Client: My target is an SseB family protein from Bradymonadales, possibly just one domain of it.

Target sequence: MAAQEIRDHLARAKRAPTTQNLETLWRAVFMLQAWYFLPATDAEGPSHPSVTLVEGQAWLLAFTNVRRVKEFARAAKRVNTKDEMFLLVLDPLQSIERIREAGEHIEGVIFNIGSDETFRTTTEALEGFARHFGLPLS

Starting minibinder, 76 residues: MRIPIKTPDGQRYRVGAKSPESFAKALEEIFRPNGGKSPEEKKRYIIEFLRKYLENVDDPDERRAAKAVLDYLLSQ

A model of the two together, with the target as the first chain:
């Protein structure tokens, strides 16, 4: 399954952060049919992905599958008053466009926060990967 | 597009997506324990879920979203 491939690629990149190992990890991430986000509020207005501070820097939260969102939301008690989990689901191109809209307000994106498979990158690096893999960024 | 989803185990989701394809992928993930082991069984489960949802939905935006996802799945 795609989740197991990312786990394996992440483990390799952590052991040896070579350009090839990082490229292999991110190619697998960009090959996902969708990235998952937890909206910042339960409000009915426009959905904005959650952001958290890590060492004083703001990072947008993303997830590689629903299980990762579910695990984080339950651990962080981020369900609404109806015990309902909000999911925002975007393909990689749509996701990067949404991340770019956050602009200078975030450092980048963290995937799978709260798990042993968490990883992150800056918005600039993410855009670089997208261009390298041929995504038509505007 | 957003629709409310309740799985047989009682977990509730509100799924938002910008395309029927992304929506369908989310439903496959949400219903993975319930939809059988093969891709065809999972797809059939989701189609039946959407058909039943459409019979009872009152909100026109939710109806439109669910119909779009159903049409996408049937076209595959």
């Amino acid at each position: 399954m795609a989740a197991q491939e990312i786990r394996d690629h992440l483990a390799r990149a952590k052991r040896a952060p070579t350009t090839q190992n990082l490229e292999t990890l991110w190619r697998a991430v960009f090959m996902l049919q969708a990235w998952y986000f937890l909206p910042a509020t339960d409000a009915e207005g426009p959905s904005h992905p959650s952001v958290t501070l890590v060492e004083g820097q703001a990072w947008l939260l993303a997830f590689t599958n629903v299980r990762r969102v579910k695990e984080f939301a339950r651990a962080a008690k981020r369900v609404n008053t109806k015990d309902e989990m909000f999911l925002l689901v975007l393909d990689p191109l749509q996701s990067i466009e949404r991340i770019r809209e956050a602009g200078e307000h975030i450092e980048g994106v963290i995937f799978n926060i709260g798990s042993d498979e968490t990883f992150r990158t800056t918005t600039e690096a993410l855009e670089g990967f997208a261009r390298h893999f041929g995504l038509p960024l505007s | 597009m957003r629709i409310p989803i309740k799985t047989p185990d009682g977990q509730r989701y509100r799924v938002g997506a910008k395309s029927p394809e992304s929506f369908a992928k989310a439903l496959e993930e949400i219903f993975r324990p319930n939809g059988g082991k093969s891709p065809e069984e999972k797809k059939r489960y989701i189609i039946e879920f959407l058909r039943k949802y459409l019979e009872n939905v009152d909100d026109p935006d939710e109806r439109r979203a669910a119909k779009a996802v159903l049409d996408y799945l049937l076209s595959q």

Where does the binder sit?

Consultant: Its second strand pairs with the target's strand from Met85 to Leu90, and its first helix lies against the target's Val66, Leu87 and Val89. Every structure and binding effect we discuss is inferred by computation, not observed.

Client: Could you help me understand how Arg12 to Lys, Gly16 to Ile and Glu29 to His together affect recognition?

Consultant: Predicted recognition suffers, and the variant has no reliable placement. Binder residues 12 and 16 normally pair with the target's backbone, while Glu29 rests on its Val66. No one mutation can be blamed, and the starting design remains the parent sequence.

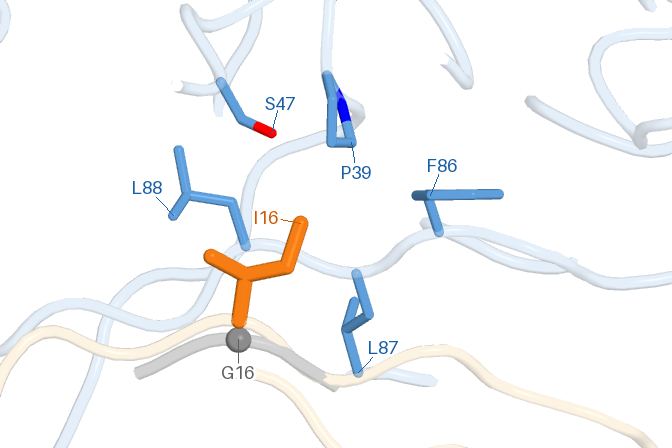
Gly16 to Ile near target Ser47, Leu87 and Leu88, with the old residue gray, the new orange and the target blue. Throughout, dashed lines are the polar contacts of just the one model drawn; the text follows the consensus of the predictions, so the two can differ.

Client: I only have budget for variants that improve binding. Does Val15 to Ile with Lys18 to Tyr and Ala26 to Met qualify?

Consultant: It doesn't; predicted binding goes down, with no dependable pose. The binder's small Ala26 sits against target Val89, where methionine might be crowded, but changes at Val15 and at Lys18, beside target Leu90, could also matter.

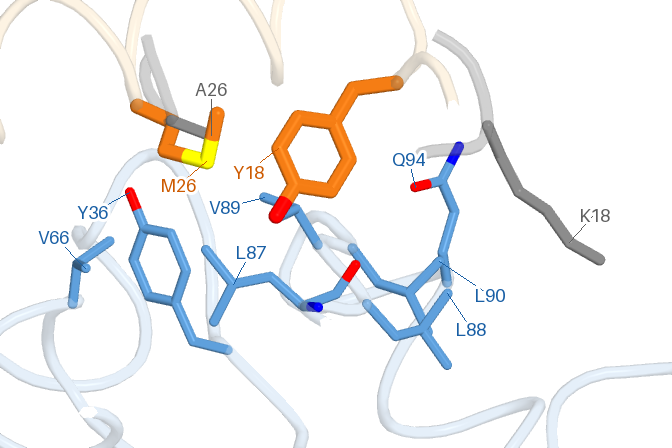
Lys18 to Tyr and Ala26 to Met, laid onto the parent's pose, near target Val89, Leu90 and Gln94.

Client: Could you tell me whether Arg14 to Tyr, Val15 to Ser and Glu29 to Gly improve affinity?

Consultant: No, predicted affinity drops, and the docking is uncertain. Arg14's salt bridge to target Glu84 cannot survive, nor can Glu29's side-chain contact with target Val66. Glycine may also loosen the helix.

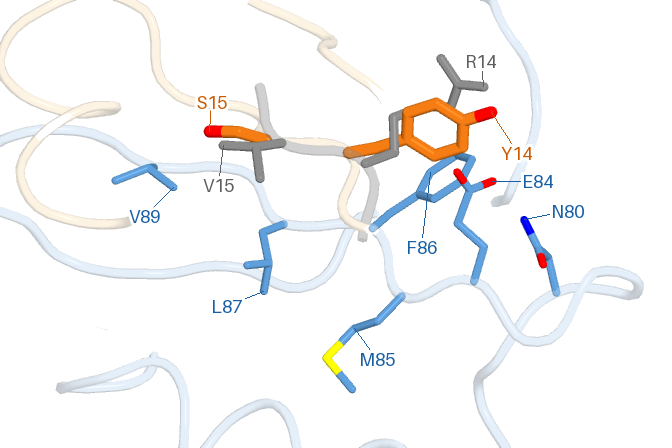
Arg14 to Tyr and Val15 to Ser, laid onto the parent's pose, near target Glu84, Phe86 and Leu87.

Client: What do Arg12 to Met, Arg14 to Asn and Lys25 to Glu do to recognition?

Consultant: Modelled recognition suffers, again without a trustworthy complex. Both arginines lie against target Glu84, whereas Lys25 hardly reaches the target. Removing positive charge beside that acid may hurt, though the effects are entangled.

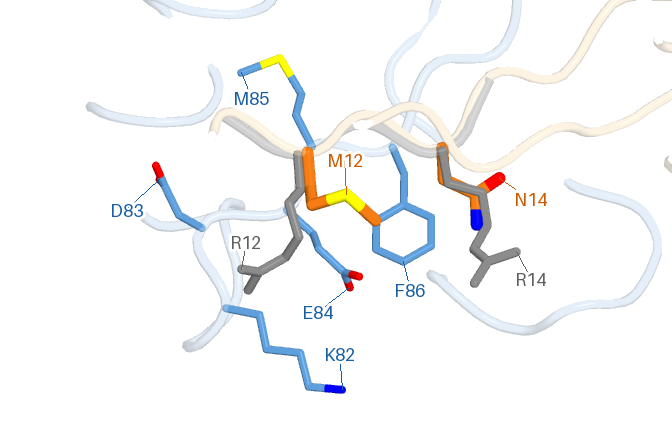
Arg14 to Asn and Arg12 to Met near target Lys82, Glu84 and Phe86.

Client: Does Val15 to Thr alone earn a place in my budget?

Consultant: It doesn't; expected binding goes down, and no convincing pose emerges. Val15 only grazes target Leu87 and Val89, so its contacts explain little. A hydroxyl may be unwelcome in those greasy surroundings.

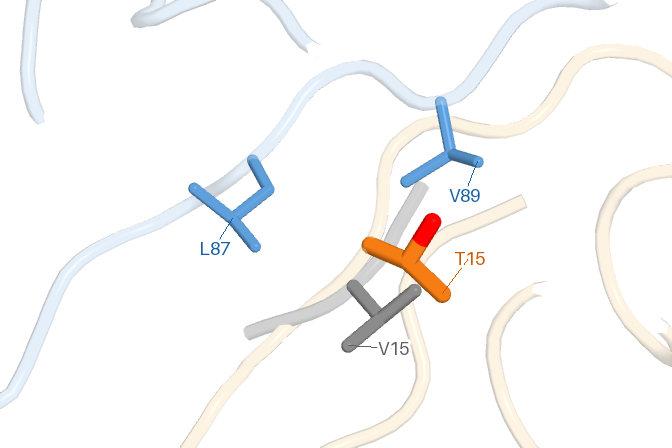
Val15 to Thr beside target Leu87 and Val89.

Client: Does Ser22 to Val improve affinity?

Consultant: Yes, predicted affinity improves greatly. Serine in the binder's first helix touches target Val89; valine reaches Leu90 as well. A nonpolar side chain probably covers this hydrophobic patch better, even though binder Arg2 loses its hydrogen bond to target Ser47. This becomes the parent sequence.

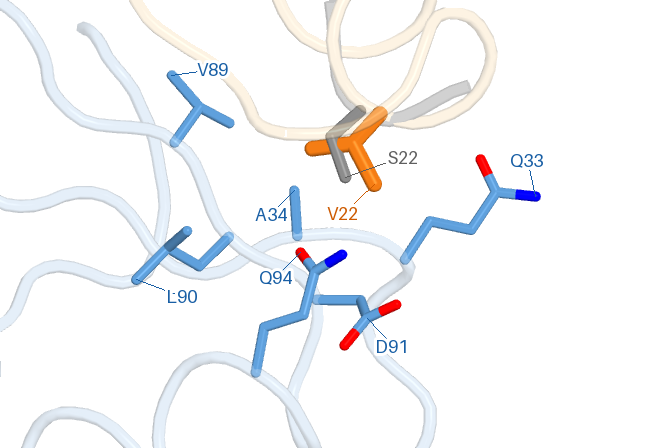
Ser22 to Val near target Val89, Leu90 and Asp91.

Client: How does Arg14 to Glu affect recognition?

Consultant: Predicted recognition suffers badly, leaving no credible placement. In this parent, Arg14 forms salt bridges with target Glu44 and Glu84. Glutamate would face both acids with its own negative charge, so repulsion is the likely cause.

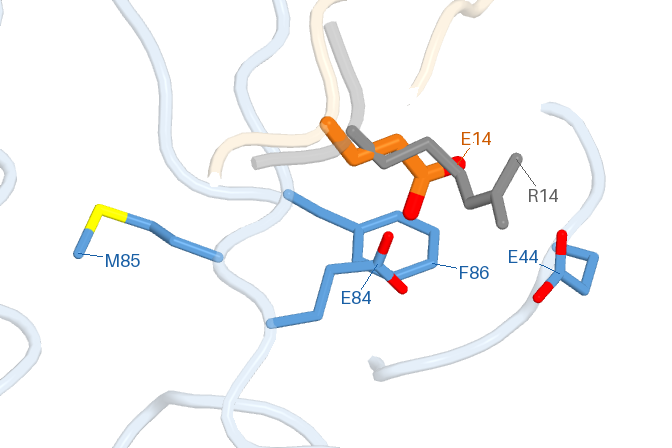
Arg14 to Glu, laid onto the parent's pose, near target Glu44, Glu84 and Phe86.

Client: Would Arg14 to Val, Gly16 to Glu and Lys18 to Glu qualify for funding?

Consultant: They qualify; predicted binding goes up. Val14 gives up the salt bridges but keeps the backbone pairing and the contact with target Phe86. Glu16 adds a hydrogen bond to target Ser47 and lies against Leu88. Glu18 turns a like-charge encounter with target Arg98 into a salt bridge. The credit cannot be divided, and all three enter the parent sequence.

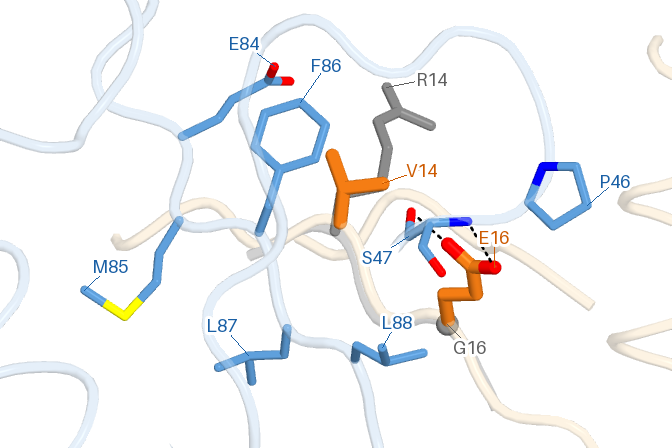
Arg14 to Val and Gly16 to Glu near target Ser47, Phe86 and Leu88.

Client: Is affinity improved by Tyr13 to Ile, Val15 to Pro and Glu18 to Asp?

Consultant: No, computed affinity is about steady. Ile13 keeps target Met85 and Leu87 but loses Lys70, and the shorter Asp18 scarcely reaches Arg98. Pro15, like valine, makes little contact. Binder Gln11 shifts its hydrogen bond from target Arg74 to Lys70, and Glu29 meets target Asn65, perhaps compensating. The parent stays.

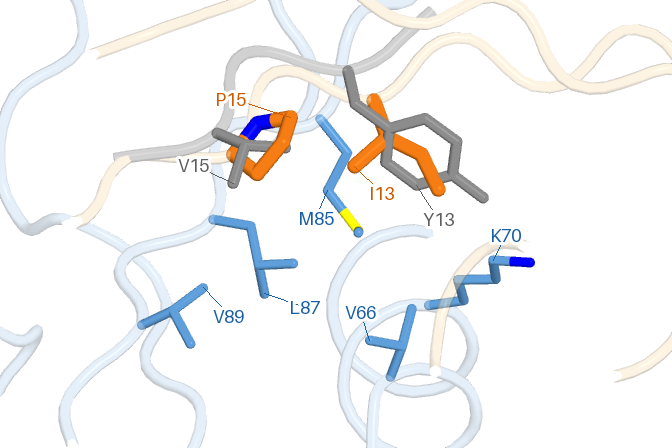
Tyr13 to Ile and Val15 to Pro near target Lys70, Met85 and Leu87.

Client: What happens to recognition with Val14 to Met, Glu16 to Thr and Val22 to His?

Consultant: It suffers severely in the prediction, with no settled pose. The parent's residues touch target Phe86, Ser47 and Val89, respectively. Bulky, polar histidine may fit poorly where valine helped, but the strand mutations could contribute too.

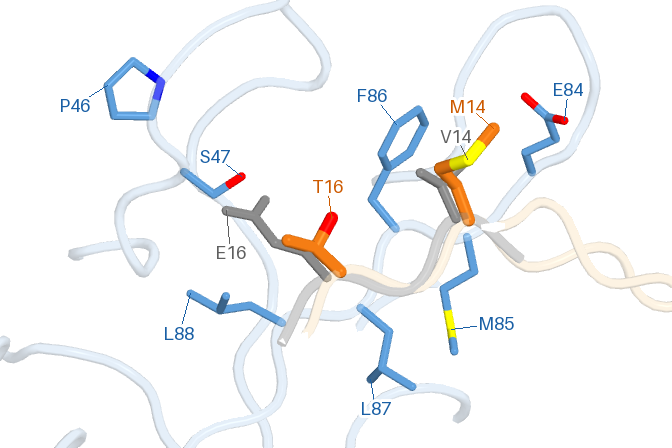
Glu16 to Thr and Val14 to Met near target Ser47, Phe86 and Leu88.

Client: Should my budget cover Arg12 to Gln, Glu16 to Arg and Glu18 to Lys?

Consultant: It shouldn't; predicted binding goes down. Lys18 puts positive charge back beside target Arg98, and Arg16 trades the Ser47 hydrogen bond for one to the target's Gly45 backbone. Gln12 gains a bond to the target's Lys82 backbone, but binder Tyr13 loses Lys70. The charge reversal at 18 is a plausible cause, though not isolated.

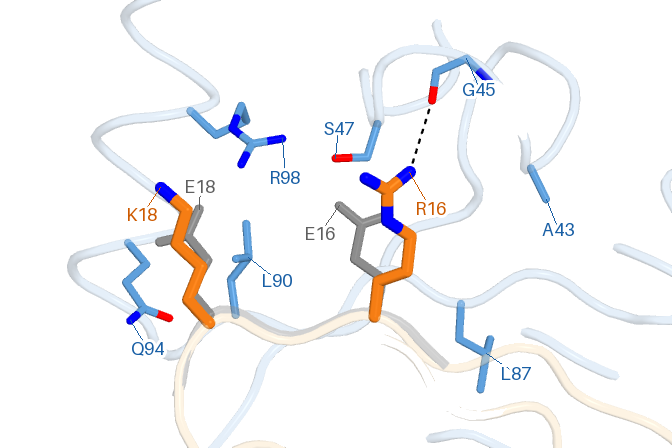
Glu16 to Arg and Glu18 to Lys near target Gly45, Ser47 and Arg98.

Client: Do Tyr13 to His, Val15 to Ile and Ala17 to Gly raise affinity?

Consultant: No, expected affinity drops. His13 still hydrogen-bonds to target Lys70 but no longer covers Leu87, and Gly17 lacks the methyl that rests on target Val89. Ile15 remains marginal. Thinner hydrophobic packing may be responsible.

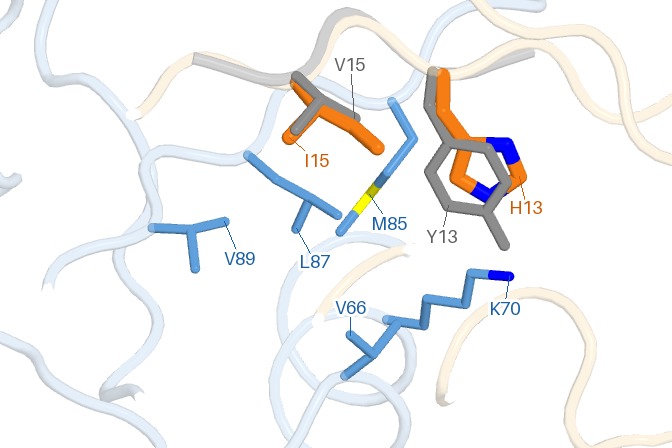
Tyr13 to His and Val15 to Ile near target Lys70, Met85 and Leu87.

Client: Help me understand the effect of Glu29 to Met on recognition.

Consultant: Modelled recognition suffers. Methionine keeps target Tyr36 and Val66 and adds Asn65, but cannot reproduce glutamate's hydrogen bond to the Val66 backbone. Binder Tyr13 also loses its bond to target Lys70. In this parent, those polar contacts seem worth more than extra packing.

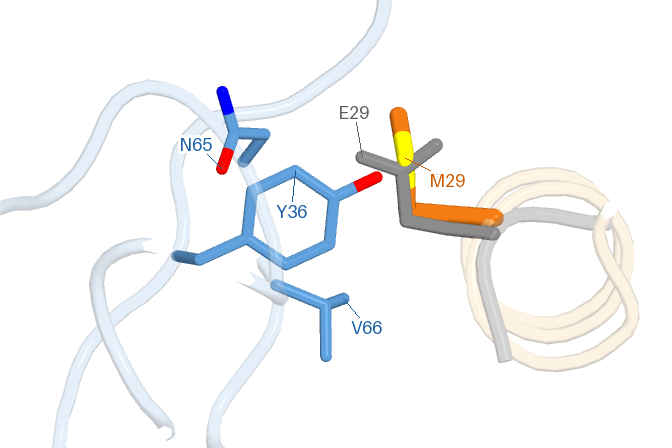
Glu29 to Met near target Tyr36, Asn65 and Val66.

Client: Does Val14 to Ala qualify as an improvement worth paying for?

Consultant: It doesn't; computed binding goes down. Alanine keeps the backbone pairing and touches target Glu84 and Phe86, so local contacts don't explain it. Valine's stronger preference for strands may matter, and binder Glu29 loses its bond to the target's Val66 backbone.

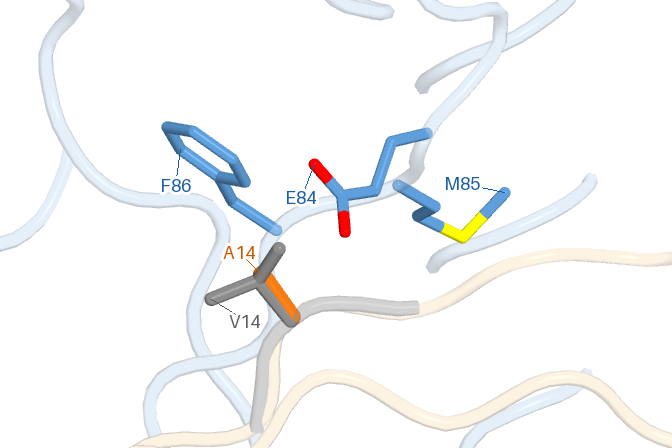
Val14 to Ala near target Glu84, Met85 and Phe86.

Client: Can you tell me whether Gln11 to Glu, Ser19 to Thr and Lys25 to Glu improve affinity?

Consultant: Yes, predicted affinity improves. Glu11 exchanges hydrogen bonds with target Arg74 and Asp83 for a salt bridge to Lys70. Position 19 still only brushes target Gln94, and 25 still rests on Gln33. Binder Tyr13 and Glu29 lose their hydrogen bonds. The new charge pair is a likely contributor, unproven alone, and all three mutations join the parent sequence.

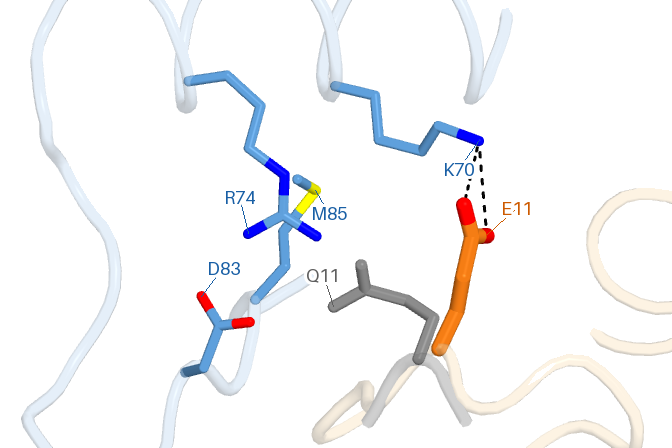
Gln11 to Glu near target Lys70, Arg74 and Asp83.

Client: How does recognition respond to Glu25 to Leu?

Consultant: Predicted recognition looks essentially the same. Both side chains lie against target Gln33, suggesting that charge matters little here, and binder Ile30 slips off target Leu87. The parent keeps glutamate.

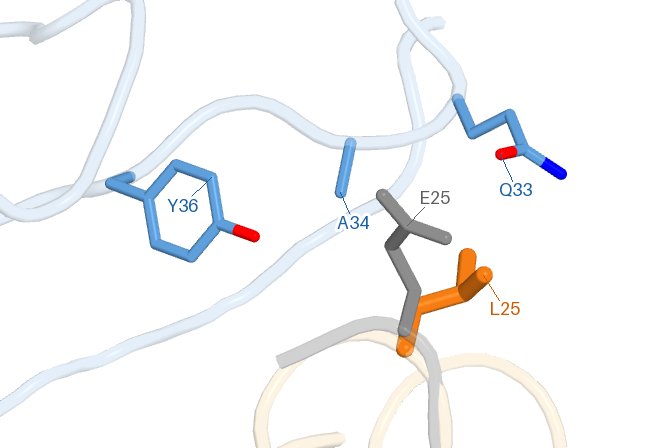
Glu25 to Leu near target Gln33, Ala34 and Tyr36.

Client: Does Tyr13 to Phe with Glu28 to Arg and Glu29 to Met make my budget?

Consultant: It doesn't; predicted binding is flat. Phe13 retains target Lys70, Met85 and Leu87 while losing Val66. Arg28 just skims target Gln33, and Met29 sits more loosely on Tyr36 and Val66. This parent already lacks the hydrogen bonds from binder positions 13 and 29, which may explain why methionine is tolerated here.

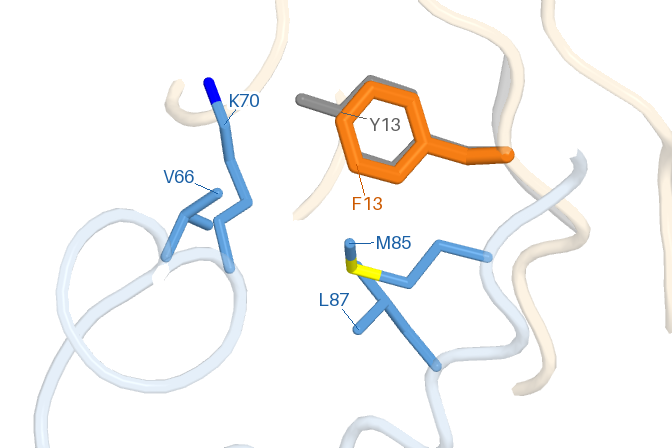
Tyr13 to Phe near target Val66, Lys70, Met85 and Leu87.

Client: Which design comes out best overall?

Consultant: The current parent, carrying Gln11 to Glu, Arg14 to Val, Gly16 to Glu, Lys18 to Glu, Ser19 to Thr, Ser22 to Val and Lys25 to Glu. It is predicted to bind far better than the start, with a confidently modelled interface.

Final sequence: MRIPIKTPDGERYVVEAETPEVFAEALEEIFRPNGGKSPEEKKRYIIEFLRKYLENVDDPDERRAAKAVLDYLLSQ

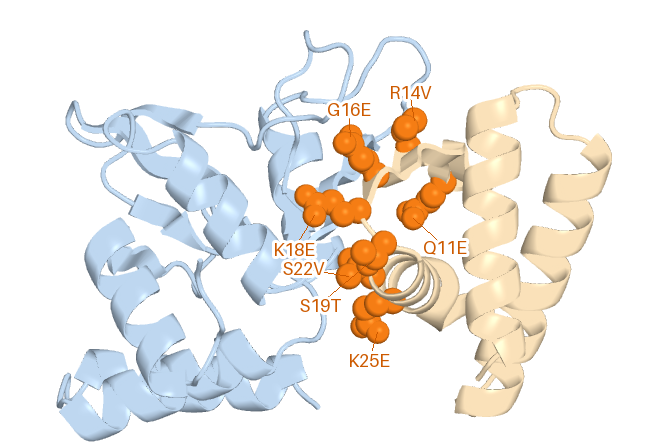
The final complex, target pale blue and binder pale orange, with side chains that differ from the start as orange spheres.

Client: So what does this target want from a binder?

Consultant: The predictions favor a strand pairing through binder positions 12, 14 and 16 with target Met85, Leu87 and Val89, backed by hydrophobic packing. That means valine at 22, the clearest single gain, small alanines at 17 and 26 against target Val89, a sizeable hydrophobic side chain at 13 over Met85 and Leu87, and valine over alanine at 14 beside Phe86.

Around that core, they favor binder glutamates at 11 for target Lys70, 16 for Ser47 and 18 for Arg98, though these gains come in combinations. Glutamate also suits 29, while 25 accepts glutamate or leucine. They disfavor an acid at binder position 14 and threonine at 15 and, less certainly, positive charge at 18, histidine at 22 and thinner packing over the target's Leu87 and Val89.